The target is a DUF1330 domain-containing protein from Roseobacteraceae.

Target sequence: MVFRVTVHLWQTPGAARAFRQFEDQAMEIMRGYGAEITVEVPEGAEVPDEIHHLTFPSPAEFTAYRLDHRLQDLAPLREQGVQKTALFWPDGPPEA

Starting nanobody (numbered sequentially along the chain): EVQLVESGGGLVQAGGSLRLSCVASGIDIKDNSMAWYRQPPGNERDWVATIFKRSTSYADSVKGRFTVSRDNAKNTLYLQMNSLEPEDTATYYCWDDEEFIWGQGTLVTVSS

The two are predicted to dock like this:
Amino acid sequence: MVFRVTVHLWQTPGAARAFRQFEDQAMEIMRGYGAEITVEVPEGAEVPDEIHHLTFPSPAEFTAYRLDHRLQDLAPLREQGVQKTALFWPDGPPEA
Amino acid sequence: EVQLVESGGGLVQAGGSLRLSCVASGIDIKDNSMAWYRQPPGNERDWVATIFKRSTSYADSVKGRFTVSRDNAKNTLYLQMNSLEPEDTATYYCWDDEEFIWGQGTLVTVSS
Repeated sequence: MVFRVTVHLWQTPGAARAFRQFEDQAMEIMRGYGAEITVEVPEGAEVPDEIHHLTFPSPAEFTAYRLDHRLQDLAPLREQGVQKTALFWPDGPPEA
Repeated sequence: EVQLVESGGGLVQAGGSLRLSCVASGIDIKDNSMAWYRQPPGNERDWVATIFKRSTSYADSVKGRFTVSRDNAKNTLYLQMNSLEPEDTATYYCWDDEEFIWGQGTLVTVSS
């Protein structure tokens, strides 16, 4: 029923403001699709800066979020603030 | 090395058509969120179209005229542009939303 995504995020060095601005806006959009978000901040030399555990009501809401034009409009900010992401699929990838 | 390389731009008369290609290398774009953006001369990049899985989304200014598609076997993203207008003049960029990678851009000039 629910659809889970785990995202590992690495901030661009020196771009903490842009990183936070992008993430805050993206999370607001996700919540509009019913997503629940848990943020983990691991410590260590070779770990992501943040880990986000996302739970959407279904795969359809996740897909709609990914296509939302407000998220697409944030691409320049995302490029500035987010160095890298990696996605993990606890329930398998969407439309697998 | 991961690259996106656009091609297919050029000079075209208003009302004409062009098909842009974006060939990916070093990554597999299957099922990635991929997008086209455009940058008119002297302006910021504007979103044009996105494809994720089989779902597509378009900016209002291009709906009904532009079509984004993907050929996974060729690792290539396409933008079919019909009924071109001078306001469509811009450098068109391919973007991979999963890898945070832009292409180099391909110039489209639409003359009256």

Every structure and every effect on binding described here was computed, and none was measured in an experiment.

## Variant 1

F52D/E98R/F100M ranked lower than the starting nanobody. It put an acid in CDR2, reversed a charge in CDR3 and removed an aromatic ring from each loop. Neither sequence docked convincingly, so no contacts explained the drop, and the starting design remained the current lead.

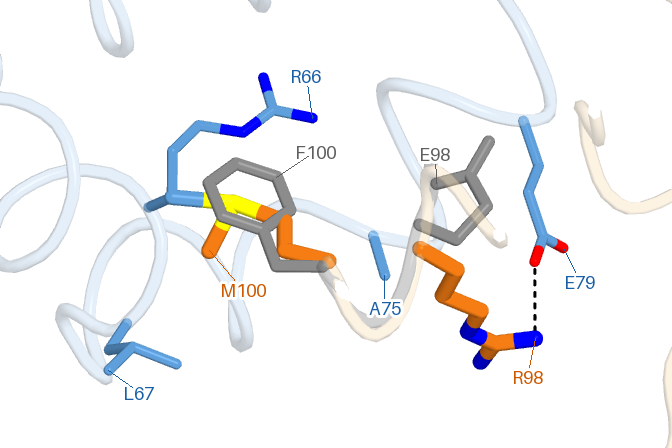
Binder mutations E98R/F100M near target R66, L67, A75 and E79, with the old binder laid onto the new pose (old side chains gray, new ones orange, target blue). Throughout, dashed lines are the polar contacts of just the one model drawn; only those that persist from model to model count as bonds in the text.

## Variant 2

S33D/F100Y was predicted to impair binding. It added a negative charge to CDR1 and a hydroxyl to the CDR3 ring, and the nanobody's placement stayed uncertain.

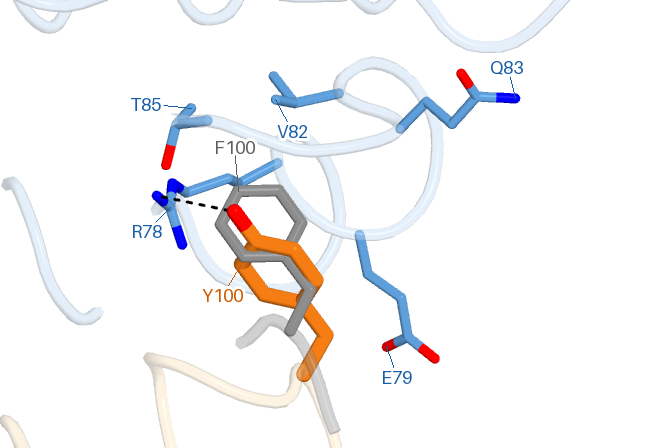
Binder F100Y with target R78, E79, V82, Q83 and T85.

## Variant 3

The calculation disfavored F52L/F100N. Trading the two phenylalanines for a smaller hydrophobe and a polar amide produced no reliable binding mode.

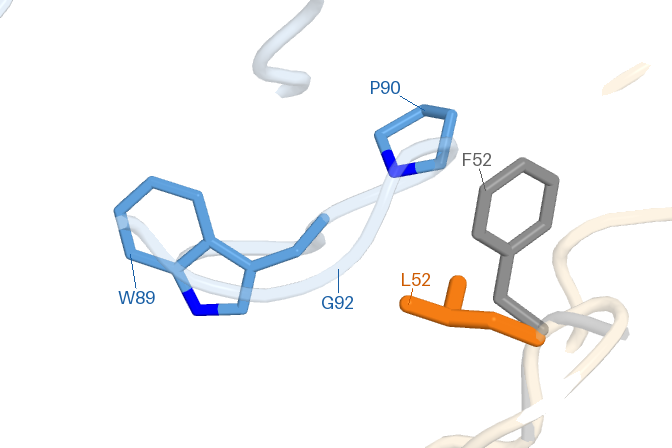
Binder F52L near target W89, P90 and G92, with the old binder laid onto the new pose.

## Variant 4

F52I/E98D was expected to reduce affinity. These milder changes preserved hydrophobicity in CDR2 and charge in CDR3, but the model still could not place the binder.

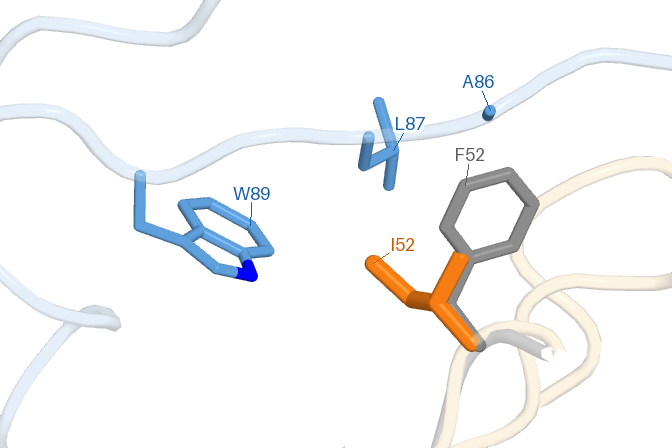
Binder F52I near target A86, L87 and W89, with the old binder superimposed on the new pose.

## Variant 5

F52L/E98R/F100S also ranked lower. Like variant 1, it removed both rings and made binder position 98 positive, again without a dependable interface to interpret.

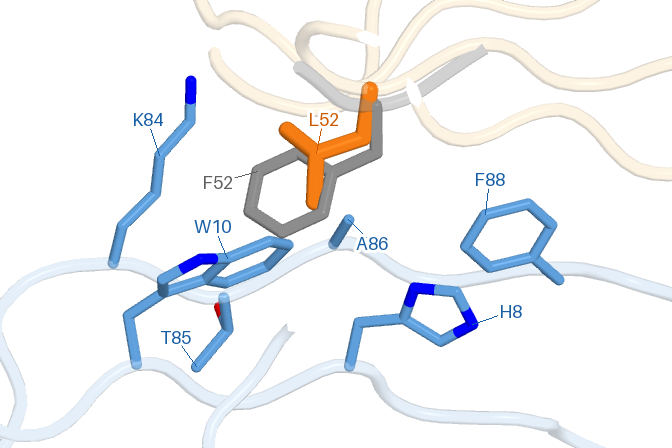
Binder F52L near target H8, W10, K84, T85, A86 and F88, with the old binder laid onto the new pose.

## Variant 6

S33I/S57G was predicted to be harmful. Each mutation removed a serine hydroxyl, one adding bulk to CDR1 and the other flexibility to CDR2. Docking remained unresolved.

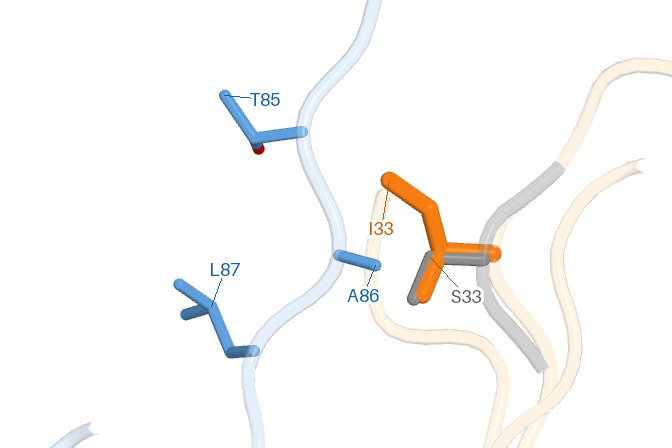
Binder S33I near target T85, A86 and L87, with the old binder overlaid on the new pose.

## Variant 7

F52Y/K53L fell below the starting design in the ranking. CDR2 kept an aromatic ring and lost a positive charge, with no trustworthy contacts before or after.

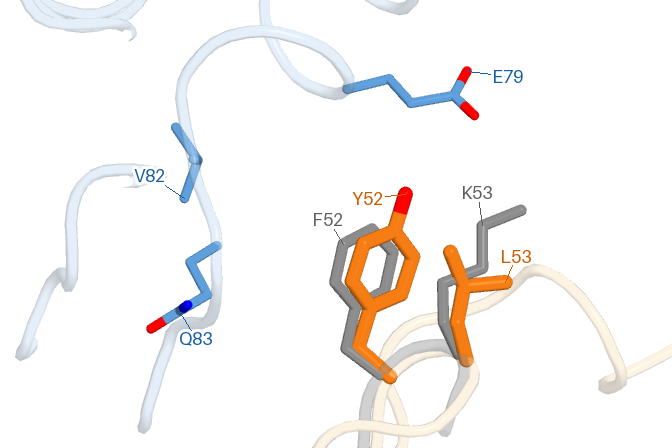
Binder F52Y/K53L near target E79, V82 and Q83, with the old binder laid onto the new pose.

## Variant 8

F52Y/E98Q/F100S was disfavored by the calculation. Neutralizing a CDR3 acid and shrinking the nearby phenylalanine, alongside the CDR2 tyrosine, left the orientation undefined. The starting sequence was still the current lead.

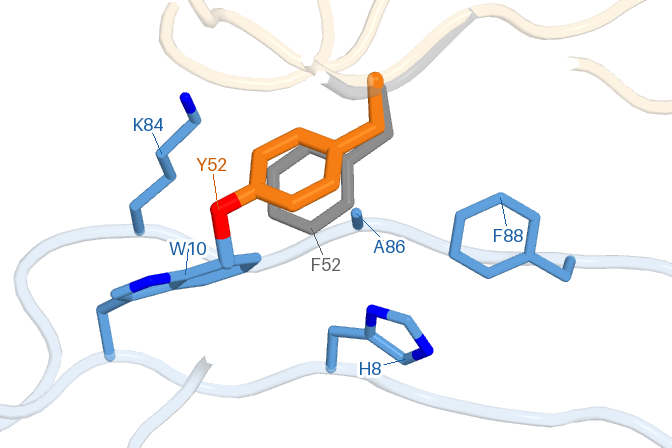
Binder F52Y near target H8, W10, K84, A86 and F88, with the old binder superimposed on the new pose.

## Variant 9

D97L/F100I was predicted to improve binding greatly, and it became the current lead. The nanobody now had a well-defined position. In CDR3, L97 packed against target R78 and formed a backbone hydrogen bond to it, while I100 lay against target R78, E79, V82 and Q83.

Long charged side chains such as arginine and glutamate have nonpolar stems, which plausibly suited leucine and isoleucine. Replacing D97 may also have avoided the cost of burying a carboxylate. The two mutations arrived together, so neither could take sole credit.

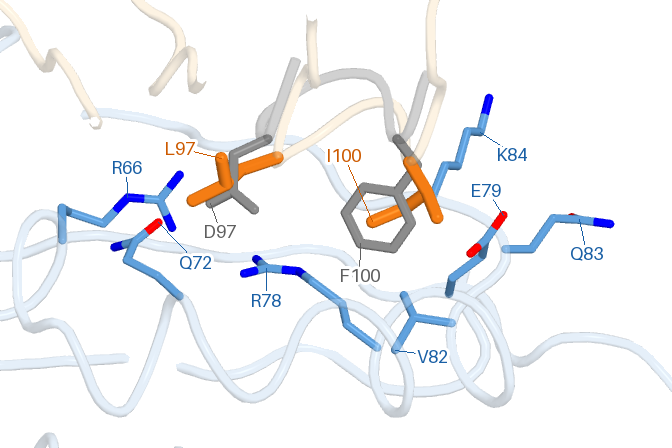
Binder D97L/F100I with target R66, Q72, R78, E79, V82, Q83 and K84.

## Variant 10

S33P/F52N ranked far lower than the current lead. Binder S33 had hydrogen-bonded to target R66, and F52 had rested against target F62, T63, R66 and P94. Proline has no hydroxyl to make that bond, and asparagine is a small, polar substitute for a ring. Either loss could explain why the complex was no longer modelled with confidence.

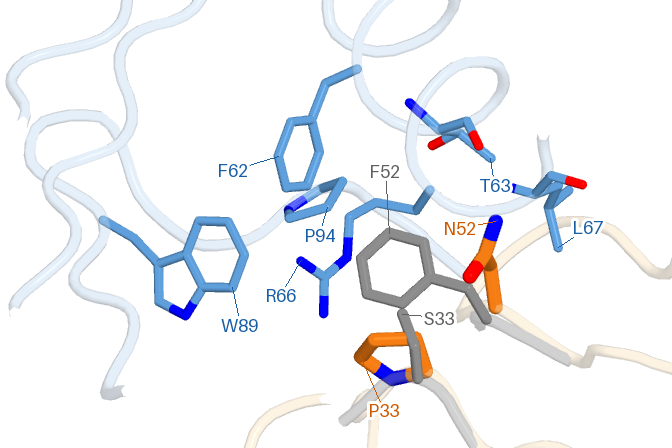
Binder S33P/F52N laid onto the earlier design's pose, with target F62, T63, R66, L67, W89 and P94.

## Variant 11

T56I/L97T/I100K was expected to reduce affinity sharply. Binder T56 had only grazed target L67, whereas L97 and I100 had both packed around target R78. Threonine offers less nonpolar surface, and lysine would bring a positive charge close to that arginine. The CDR3 changes were therefore the likelier reasons the docking became unreliable.

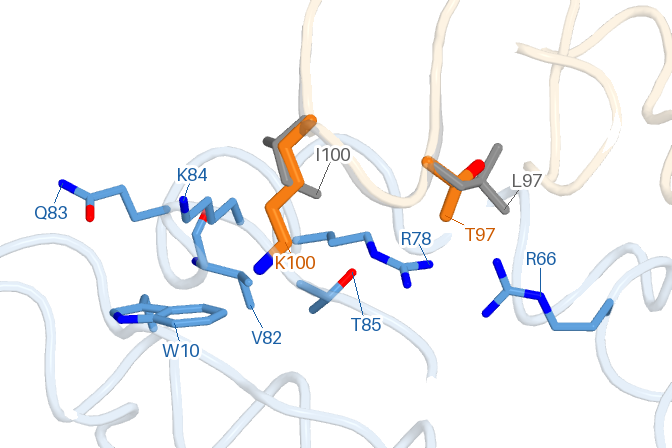
Binder L97T/I100K laid onto the earlier design's pose, with target W10, R66, R78, V82, Q83, K84 and T85.

## Variant 12

The calculation strongly disfavored S33H/F52L/I100Y, which had no settled pose. It altered the binder's hydrogen bond to target R66, the ring beside target F62 and P94, and the packing near target V82 all at once. Histidine and tyrosine may have been too bulky, or leucine too small.

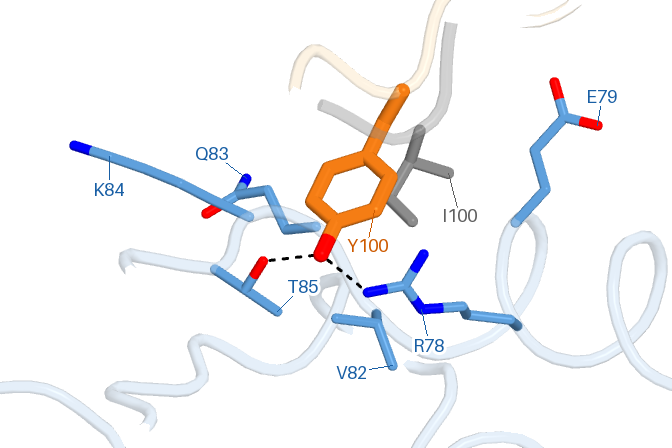
Binder I100Y with target R78, E79, V82, Q83, K84 and T85.

## Variant 13

K53I/S57Y was predicted to be very harmful, and the defined binding mode was lost. Binder K53 had touched P94 and A96 in the target's C-terminal tail. Binder S57 had sat against target L67 and hydrogen-bonded to its backbone. Such a close approach suits a short side chain, and tyrosine probably could not put its hydroxyl in the same place.

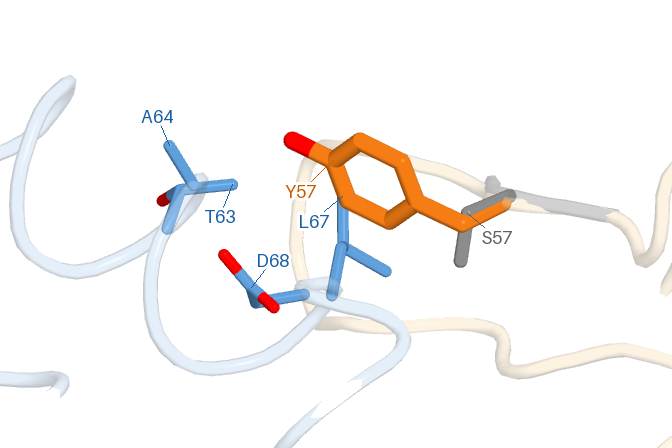
Binder S57Y laid onto the earlier design's pose, with target T63, A64, L67 and D68.

## Variant 14

E98Q/I100Y ranked much lower and could not be placed reliably. Binder E98 had formed a salt bridge with target R66, paired its backbone with target T85 and packed against target L87. Glutamine keeps the shape but loses the charge. However, I100Y was also present, as in variant 12, so crowding near target V82 was another possible cause.

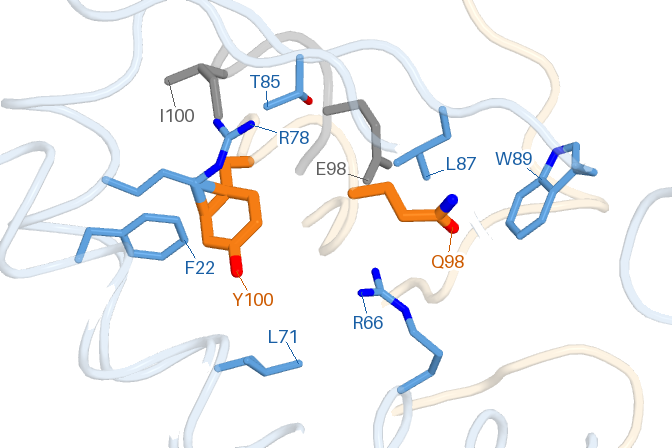
Binder E98Q/I100Y with target F22, R66, L71, R78, T85, L87 and W89.

## Variant 15

K53R/I100V was expected to enhance affinity and became the current lead. Binder V100 kept the isoleucine's contacts with target R78, E79, V82 and Q83, suggesting that a compact branched side chain was enough. R53 lay against target P93, where the lysine had met P94 and A96. These modest shifts did not clearly account for the gain.

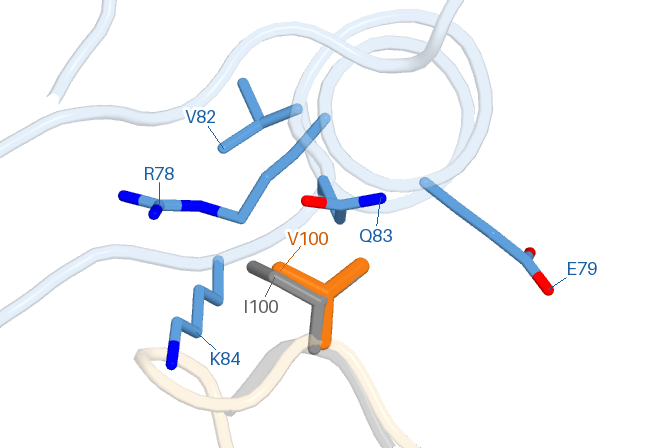
Binder I100V with target R78, E79, V82, Q83 and K84.

## Variant 16

S55D/E98D was predicted to impair binding severely, leaving no credible pose. Binder S55 had just brushed target T63 and L67, where a carboxylate might have lost water without gaining a partner. Aspartate at binder position 98 retained the charge used to pair with target R66 but shortened its reach. This variant could not separate the two effects.

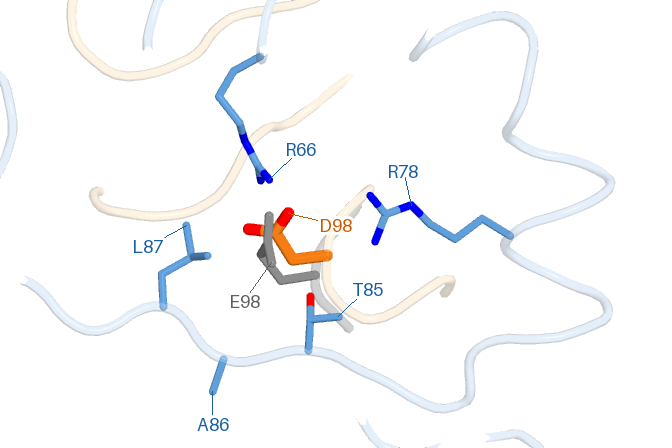
Binder E98D laid onto the earlier design's pose, with target R66, R78, T85, A86 and L87.

## Variant 17

R53I/T56V ranked lower, so the lead from variant 15 stayed. Binder I53 only skimmed target P94 and E95, replacing the arginine's packing against P93. V56 lost the faint contact with target L67, although binder F52 now reached that leucine. A longer side chain at position 53 seemed better suited to the target's tail. Because the pose survived with I53, S57Y became the stronger suspect in variant 13.

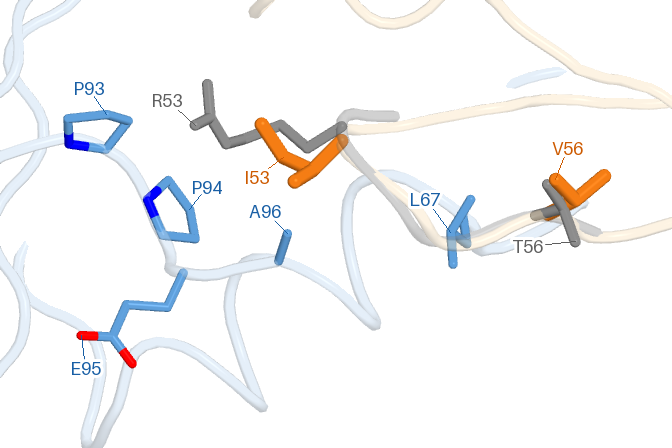
Binder R53I/T56V with target L67, P93, P94, E95 and A96.

## Variant 18

T50S/F52K/S55D was heavily disfavored by the calculation, and the docking became uncertain. Binder T50 had packed against target L67 and Q72 and hydrogen-bonded to Q72. Serine keeps the hydroxyl but gives up a methyl group. Binder F52 had nestled among target F62, T63, R66, W89 and P94, a largely nonpolar patch whose arginine could repel lysine. S55D recurred too, so no single cause was isolated.

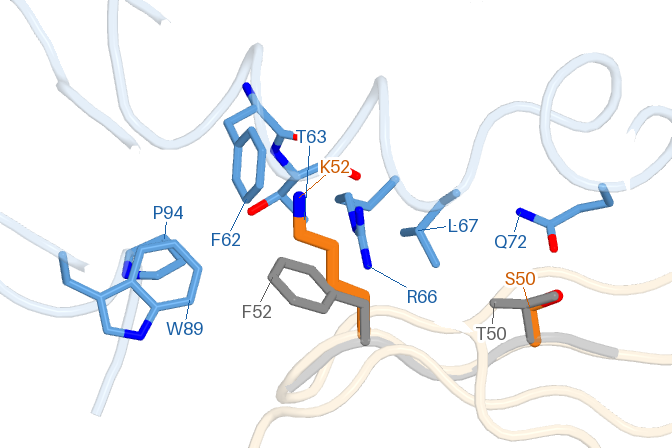
Binder T50S/F52K laid onto the earlier design's pose, with target F62, T63, R66, L67, Q72, W89 and P94.

## Variant 19

T56S/L97Y/E98D was predicted to be helpful and became the current lead. Binder Y97 kept the leucine's packing against target L71 and R78 and the backbone hydrogen bond to R78, while extending to target F22 and R66. An aromatic ring can sit well against both hydrophobes and arginines, so this fuller packing was the most plausible source of the gain.

Binder D98 retained the salt bridge with target R66 and the backbone pairing with T85, but no longer packed against L87. S56 remained marginal beside target L67. E98D was thus compatible with this interface, which cast more suspicion on S55D in variant 16, though Y97 may have compensated for the shorter acid here.

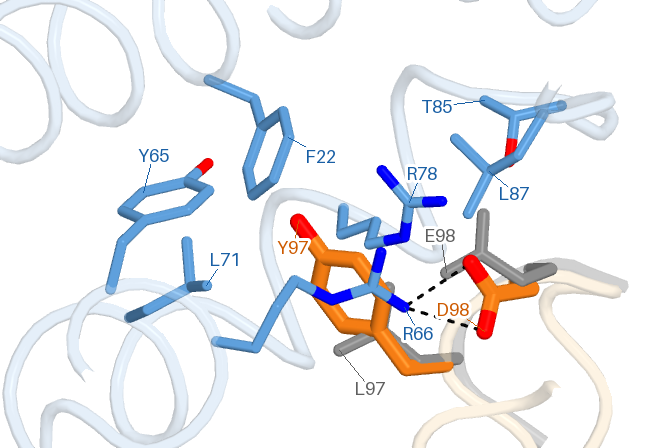
Binder L97Y/E98D with target F22, Y65, R66, L71, R78, T85 and L87.

## The final design

Variant 19 was the best overall and ranked far higher than the start, with a confidently predicted interface. Relative to the starting nanobody, it carried K53R/T56S/D97Y/E98D/F100V.

Final sequence: EVQLVESGGGLVQAGGSLRLSCVASGIDIKDNSMAWYRQPPGNERDWVATIFRRSSSYADSVKGRFTVSRDNAKNTLYLQMNSLEPEDTATYYCWDYDEVIWGQGTLVTVSS

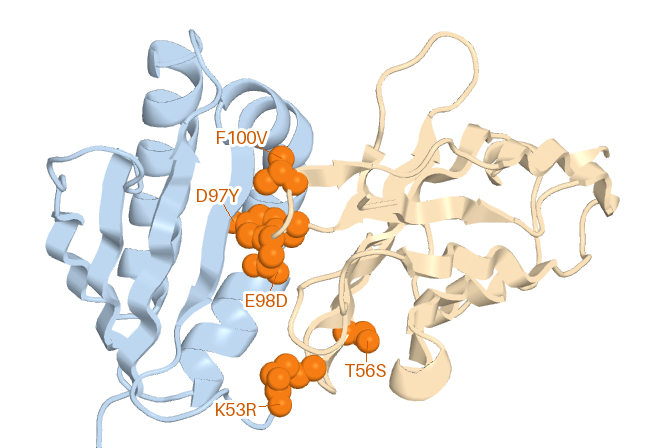
The whole final complex, with the target pale blue, the binder pale orange and side chains that differ from the start as orange spheres.

## What the target wants

The predictions favored a CDR3 fitted around target R66 and R78. That meant a large hydrophobic or aromatic residue at binder 97, with tyrosine reaching target F22 and L71. It also meant an acid at 98 to pair with target R66, and valine or isoleucine at 100 against the target's R78 to Q83 stretch.

In the other loops, the calculation favored small hydroxyl-bearing residues at binder 33, 50 and 57, hydrogen-bonding to target R66, Q72 and the L67 backbone, respectively. It favored phenylalanine at 52 against target F62 and P94, and arginine at 53 along target P93 and P94. Binder 56 made little contact. The binder's framework aromatics Y37, W47 and W102, together with W95 in CDR3, covered target H69, Q72, A75, R78 and E79, though none was varied.

The disfavored changes included bulk at binder 33 or 57, loss of the ring at 52, aspartate at 55, a small polar residue at 97, loss of the acid at 98, and tyrosine or lysine at 100. All of these came in combination with other mutations, so each is a tentative warning drawn from predictions.